# Side-chain edits to a minibinder against an ArsR family regulator

The target was a bacterial transcriptional regulator of the ArsR family.

Target sequence: MDNIFKALADPSRRQLLDQLYKNNGQSLKELCQGLDMSRQAVTKHLAMLEEANLVVVIRHGREKLHYLNAAPISEIYQRWISKYEQHRIERLSELKKSLEEDREG

The starting design was a helical minibinder of 86 residues: SLRLRLRRFARRFRRVAQRALDEFGGDDKGEDGKAKEEAYIELIIAARNLEKSGSEKAFKEFLKAKKALFKLSPKEKAYFKKKFAQ

Backbone model:
Amino acid sequence: MDNIFKALADPSRRQLLDQLYKNNGQSLKELCQGLDMSRQAVTKHLAMLEEANLVVVIRHGREKLHYLNAAPISEIYQRWISKYEQHRIERLSELKKSLEEDREG
Amino acid sequence: SLRLRLRRFARRFRRVAQRALDEFGGDDKGEDGKAKEEAYIELIIAARNLEKSGSEKAFKEFLKAKKALFKLSPKEKAYFKKKFAQ
């Protein structure tokens, strides 16, 4: 968990994730062309994103392609945000039942 | 534990799926080939996520991605069956 937050805390790493969101499955060369960063900097950032499981590298032919992996972000959503949304859904369900009962009296 | 066994299985499956992509990727052209490639990519990612966590959610997503394998050629299906039938 801490690894995910550390990986997301850097604007350049978030920019890399945004690029992969727009065009998933990019080589290092393609990512470097889309960003104002050195190849060495991009490589270092990608390594940190891989360690956090936010990026998965898959060999395709002779190239290594980088893919956005939403699973760590989904875990953050599930841990906190979905619990908040589940509580809101339950309160809305209770309100709907109360209104239906009052309606019929 | 079941979680540890699922993680080990997912690791092996991911490696086999990568080899299958290497061997059979690019055999088909056009829309069918692209759809197959995407199925392999989704499967490899789902397997890595299951390898990392062993969670029920990751397992469900892995099973969902694995169903896409039924669109594979008989040759590819036989490849996976051979690797995991024993």

The site on the target comprised strand residues V56, I58, R59, H60, Y67 and L68, loop residues N53 and N69, and helical residues A71, S74 and Q78. All structures and binding effects described here were computed rather than measured.

The binder's first helix met target R59 through Q18 and D22. Its second helix laid I41, I44 and I45 against the strands and placed N49 by the loops, while K57 in the third helix hydrogen-bonded to target S74. Each new design was made from, and compared with, the best so far, called the working design.

1. With I41Y+I44W+N49L included, the binder was predicted to fall far short of the working design. The isoleucines had packed against target I58, and N49 had hydrogen-bonded to target N53 and N69. No reliable pose emerged, so the effects of added bulk and the lost amide could not be separated.

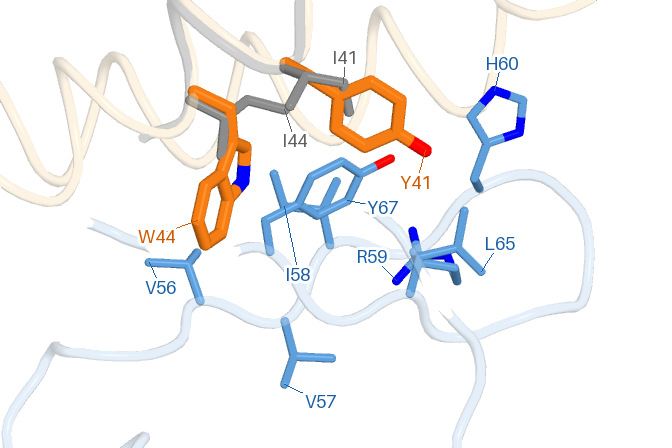
I41Y+I44W laid onto the earlier pose near target V56, I58, H60 and Y67, with old side chains gray, new ones orange and target residues blue. Here and below, any dashes link polar atoms that lie close in one sampled model; the description keeps to bonds found in a majority of the models.

2. N49A left predicted affinity greatly diminished. Alanine removed the amide that had bonded to target N53 and N69 beside A71, and the binder could no longer be placed with confidence. This single edit suggested that the asparagine anchored the second helix.

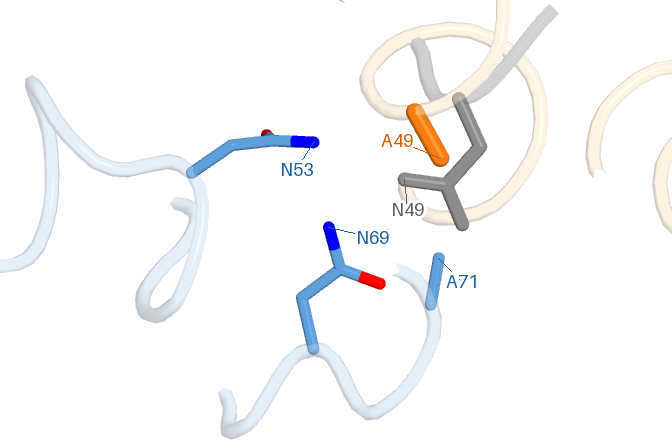
N49A beside target N53, N69 and A71.

3. The computed consequence of I41L was weakened binding. Isoleucine had rested against target I58 and Y67, whereas leucine gave no dependable pose. Since these side chains are isomers, shape probably mattered more than hydrophobicity alone.

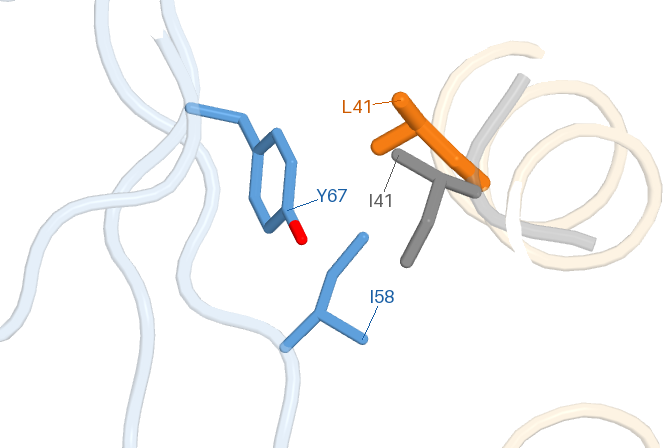
I41L beside target I58 and Y67.

4. Predicted affinity for N49A+S53Y went down sharply, and the docking became uncertain. Binder S53, in the second helix, had made no lasting contact. A tyrosine there evidently failed to compensate for N49A, which had been costly on its own.

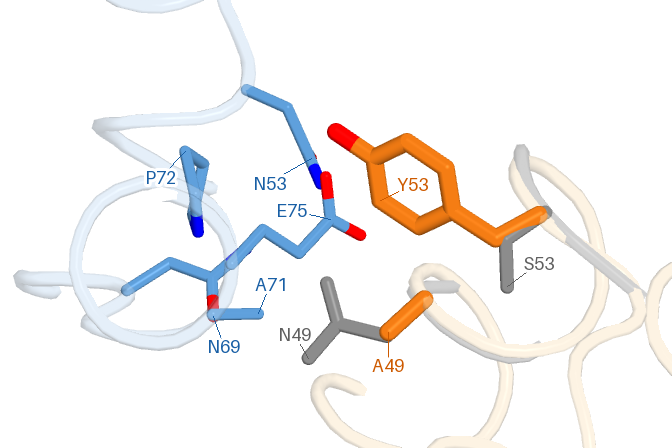
N49A+S53Y laid onto the earlier pose near target N53, N69, A71 and E75.

5. With R48G included, the binder was expected to track the working design closely. Glycine gave up the second-helix arginine's packing against target V56, and the salt bridge from binder D22 to target R59 also disappeared. Neither contact seemed essential, but the edit was not kept.

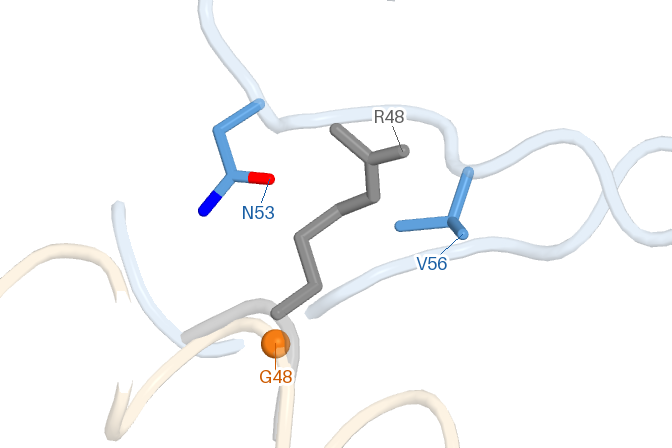
R48G beside target N53 and V56.

6. I45Y+N49S+K57Q left modelled affinity much diminished. Binder I45 had lain against target V56, I58 and N69, while N49 and K57 had supplied hydrogen bonds. Tyrosine may have been too large, or serine too short, but there was no trustworthy pose to examine.

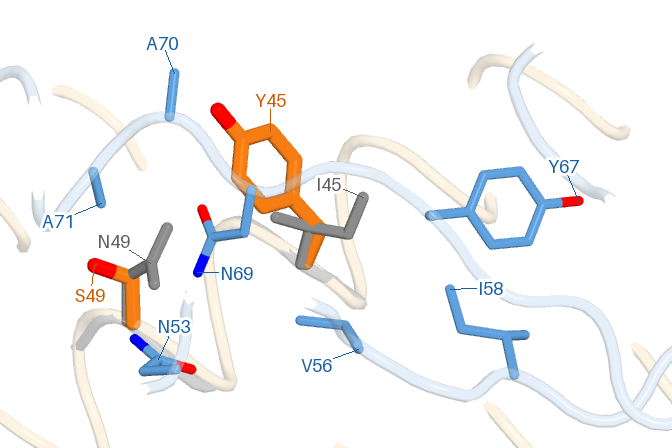
I45Y+N49S laid onto the earlier pose near target N53, V56, I58 and N69.

7. The predicted consequence of Q18N+I41W+S53N was weaker binding. Binder Q18 had hydrogen-bonded to the backbone of target R59, and I41 had met target I58 and Y67; binder S53 had no regular partner. With the new pose unresolved, a shortened amide and an oversized ring were both plausible causes.

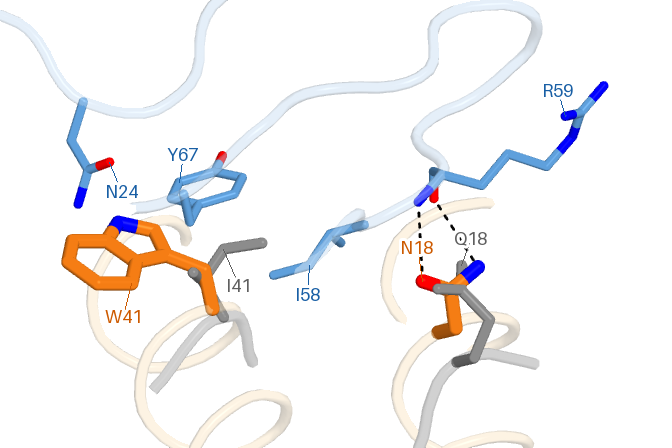
Q18N+I41W beside target I58, R59 and Y67.

8. Predicted affinity for K66Q went down. Neither lysine nor glutamine at this third-helix position touched the target consistently, so the contacts did not explain the loss.

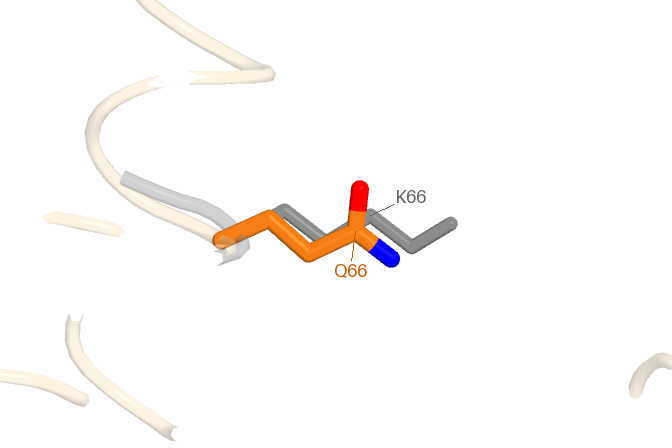
K66Q, with no target residue near enough to be drawn.

9. With I41V included, the binder was predicted to outbind the working design by a wide margin. Valine retained the packing against target I58 and Y67, and binder R48 gained a hydrogen bond to target N53. Valine keeps the β-branch that leucine lacks and is smaller than isoleucine, which may have let the helix settle more snugly. This became the working design.

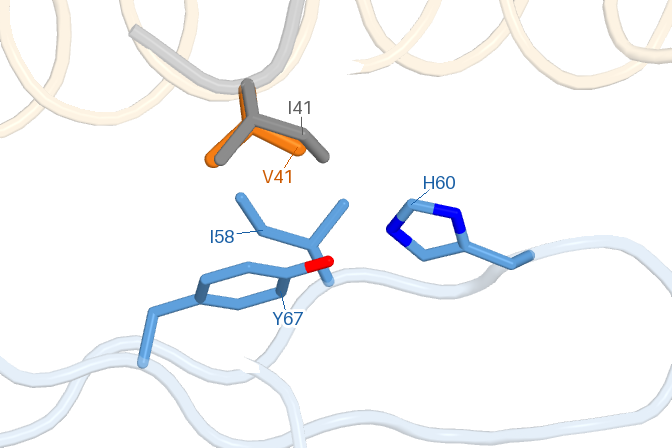
I41V beside target I58, H60 and Y67.

10. E37F+R48K improved computed affinity, and both edits were carried forward. In the second helix, E37 had by now only grazed target H60, whereas phenylalanine packed against target H60, L65 and Y67. Lysine lost the arginine's hydrogen bond to target N53 and most of its contact with V56. The aromatic packing may have outweighed those losses, although neither edit was tested alone.

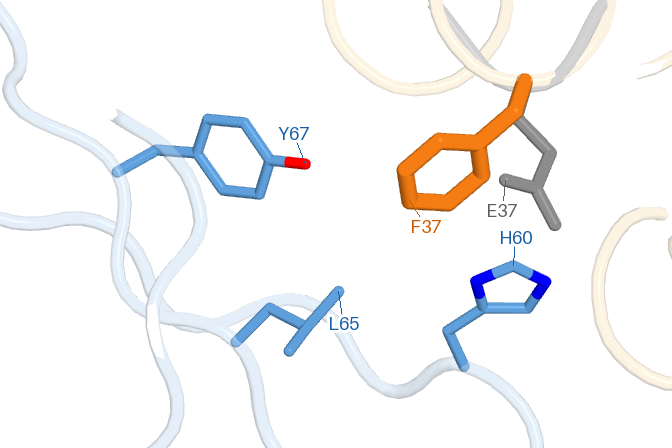
E37F beside target H60, L65 and Y67.

11. The modelled consequence of Q18W+G25H+F37N was greatly weakened binding. Tryptophan preserved the backbone hydrogen bond to target R59, but binder D22 lost its salt bridge, and loop position 25 lost its faint contact with target H60. N37 reached target H60 but not L65 or Y67. New packing by binder I45 and K48 did not compensate, and no single edit could be blamed.

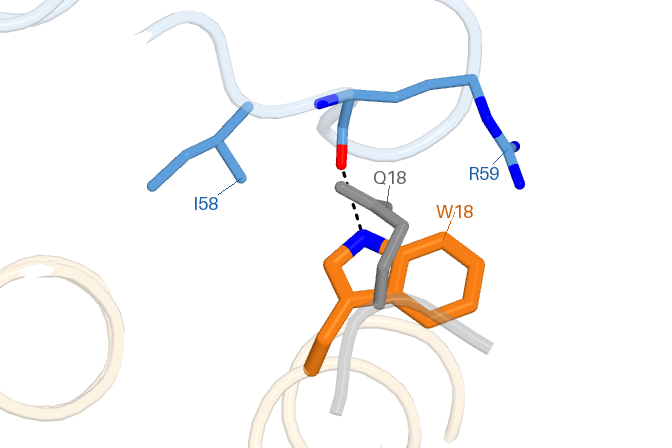
Q18W beside target I58 and R59.

12. Predicted affinity for F37Q+K52V+F84L went up, making this the working design. Glutamine gave up the ring's packing against target H60, L65 and Y67. In the same helix, V52 only brushed target N53, where lysine had packed, and position 84 in the fourth helix had no stable contact before or after. The contacts did not account for the gain, but a ring at position 37 was evidently dispensable in this combination.

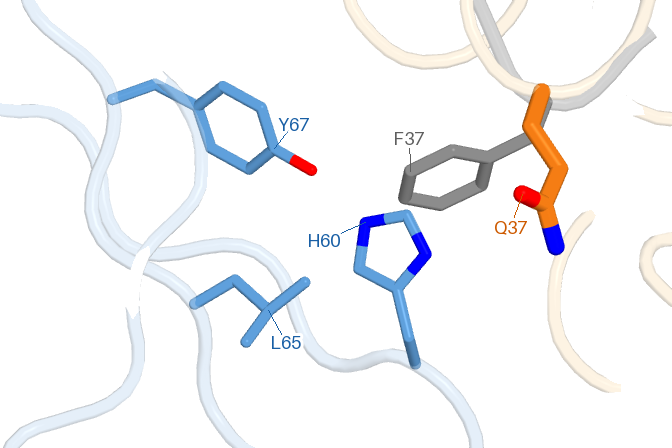
F37Q beside target H60, L65 and Y67.

13. With I45T+K48N+N49Y included, the binder was expected to underperform the working design severely. In a shifted pose, T45 kept contact with target N69 but lost V56 and Y67. Y49 hydrogen-bonded to target E75 instead of N53 and N69, while binder N48 bonded to target N53. These new polar contacts were apparently poor substitutes for the earlier arrangement.

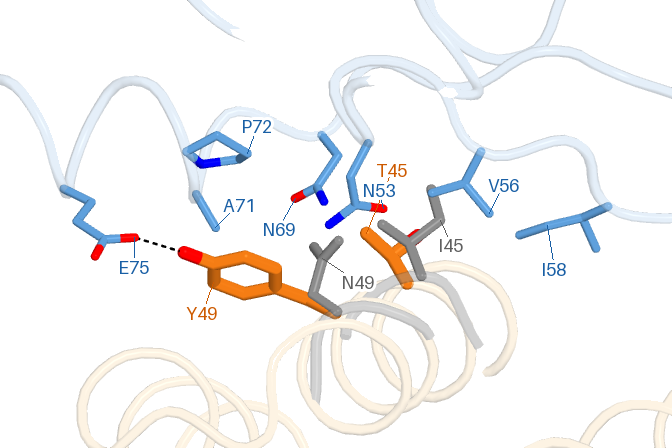
I45T+N49Y near target N53, V56, N69 and E75, with the old binder laid onto the new pose.

14. N49H diminished predicted affinity. Histidine still lay against target A71 but made no hydrogen bond to target N53 or N69. Polarity alone thus seemed insufficient; the site probably suited the particular spacing of donor and acceptor in asparagine.

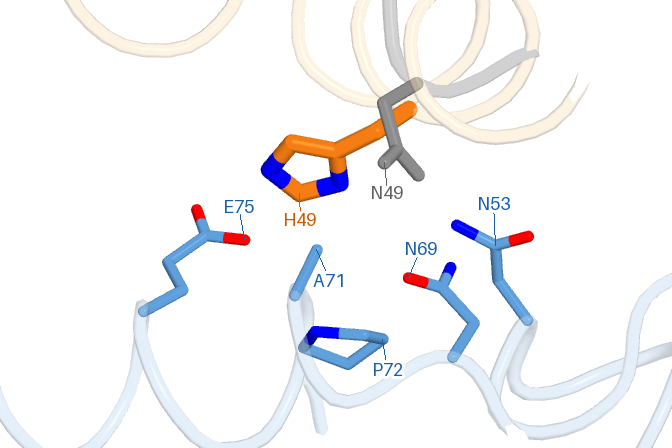
N49H beside target N53, N69 and A71.

15. The computed consequence of L21V+I45P was far weaker binding, with no well-defined pose. L21 in the first helix had only skimmed target I58, R59 and H60, but I45 had packed against target V56, Y67 and N69. Proline lacks a backbone amide hydrogen and may have distorted the second helix as well as disrupting that packing.

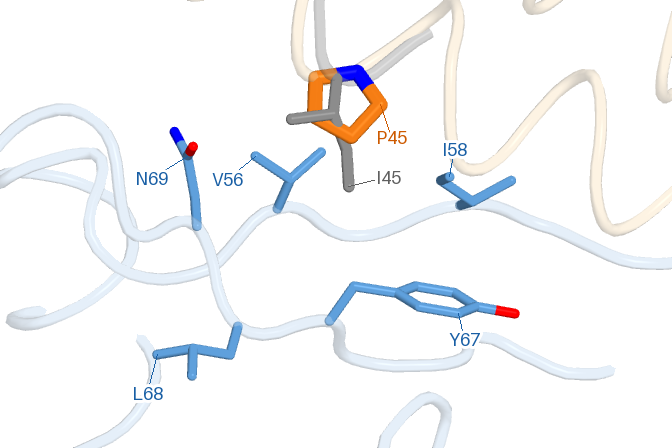
I45P beside target V56, I58, Y67 and N69.

16. Predicted affinity for L21K+D22E+V41F dropped steeply. K21 packed against target I58 and hydrogen-bonded to target H60 and the R59 backbone, but binder Q18 lost its hold on R59 and E22 formed no salt bridge. F41 touched target Y67 but no longer I58. Lysine may have displaced Q18, and the ring may have been too bulky for valine's place.

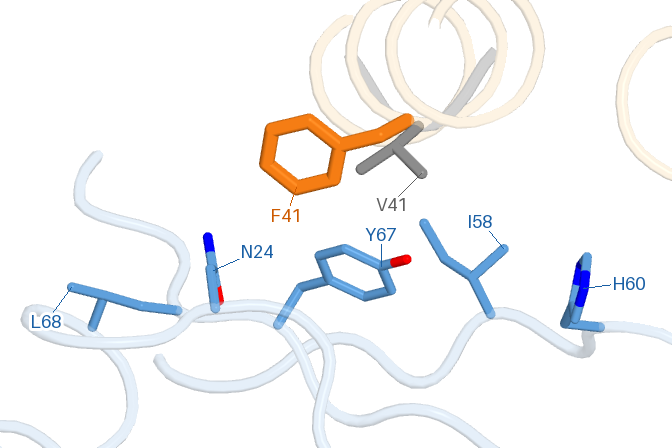
V41F beside target I58, H60 and Y67.

17. With V41K+K48G+N49D included, the binder was predicted to trail the working design by far. It adopted a different pose, in which K41 met target I58 but not Y67, G48 made only marginal contact, and D49 bonded to target N24 instead of N53 and N69. Charge at positions 41 and 49 may have been incompatible with the earlier fit.

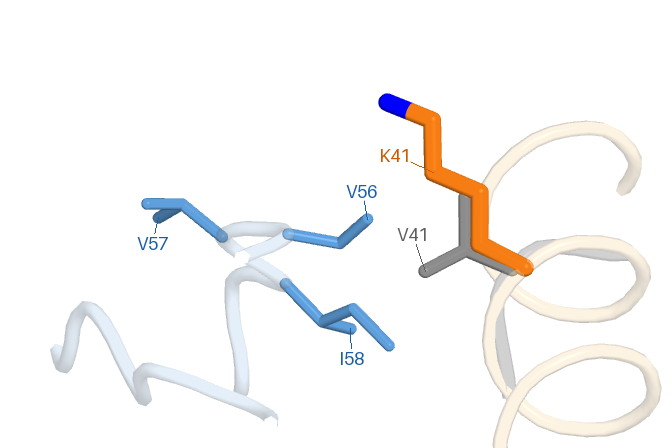
V41K near target V56, V57 and I58, with the old binder laid onto the new pose.

The best of the series was design 12, which carried E37Q+I41V+R48K+K52V+F84L relative to the start. Its interface was modelled with confidence, and its predicted binding was far stronger than that of the starting design.

Final sequence: SLRLRLRRFARRFRRVAQRALDEFGGDDKGEDGKAKQEAYVELIIAAKNLEVSGSEKAFKEFLKAKKALFKLSPKEKAYFKKKLAQ

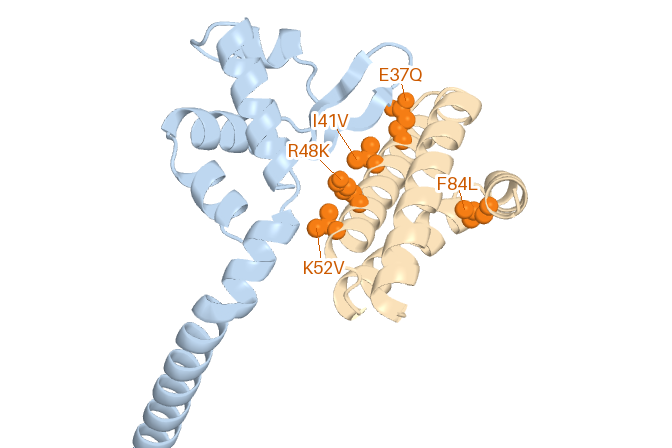
The final complex, with the target pale blue, the binder pale orange and side chains that differ from the start as orange spheres.

Against this target, the predictions favored a compact aliphatic patch next to a precisely placed amide. Valine was the best residue tried at binder position 41, against target I58 and Y67. I44 and I45 completed the patch, although neither was varied alone. Position 49 called for asparagine, hydrogen-bonded to target N53 and N69, and every design that replaced it fared worse.

At the edges, binder Q18 and D22 held target R59 and binder K57 bonded to target S74, although the D22 salt bridge was once lost without evident cost. Binder positions 37, 48 and 52 accepted some change. The predictions argued against leucine at position 41 and, less directly because the edits came in groups, against aromatic bulk, charge or proline within the aliphatic patch.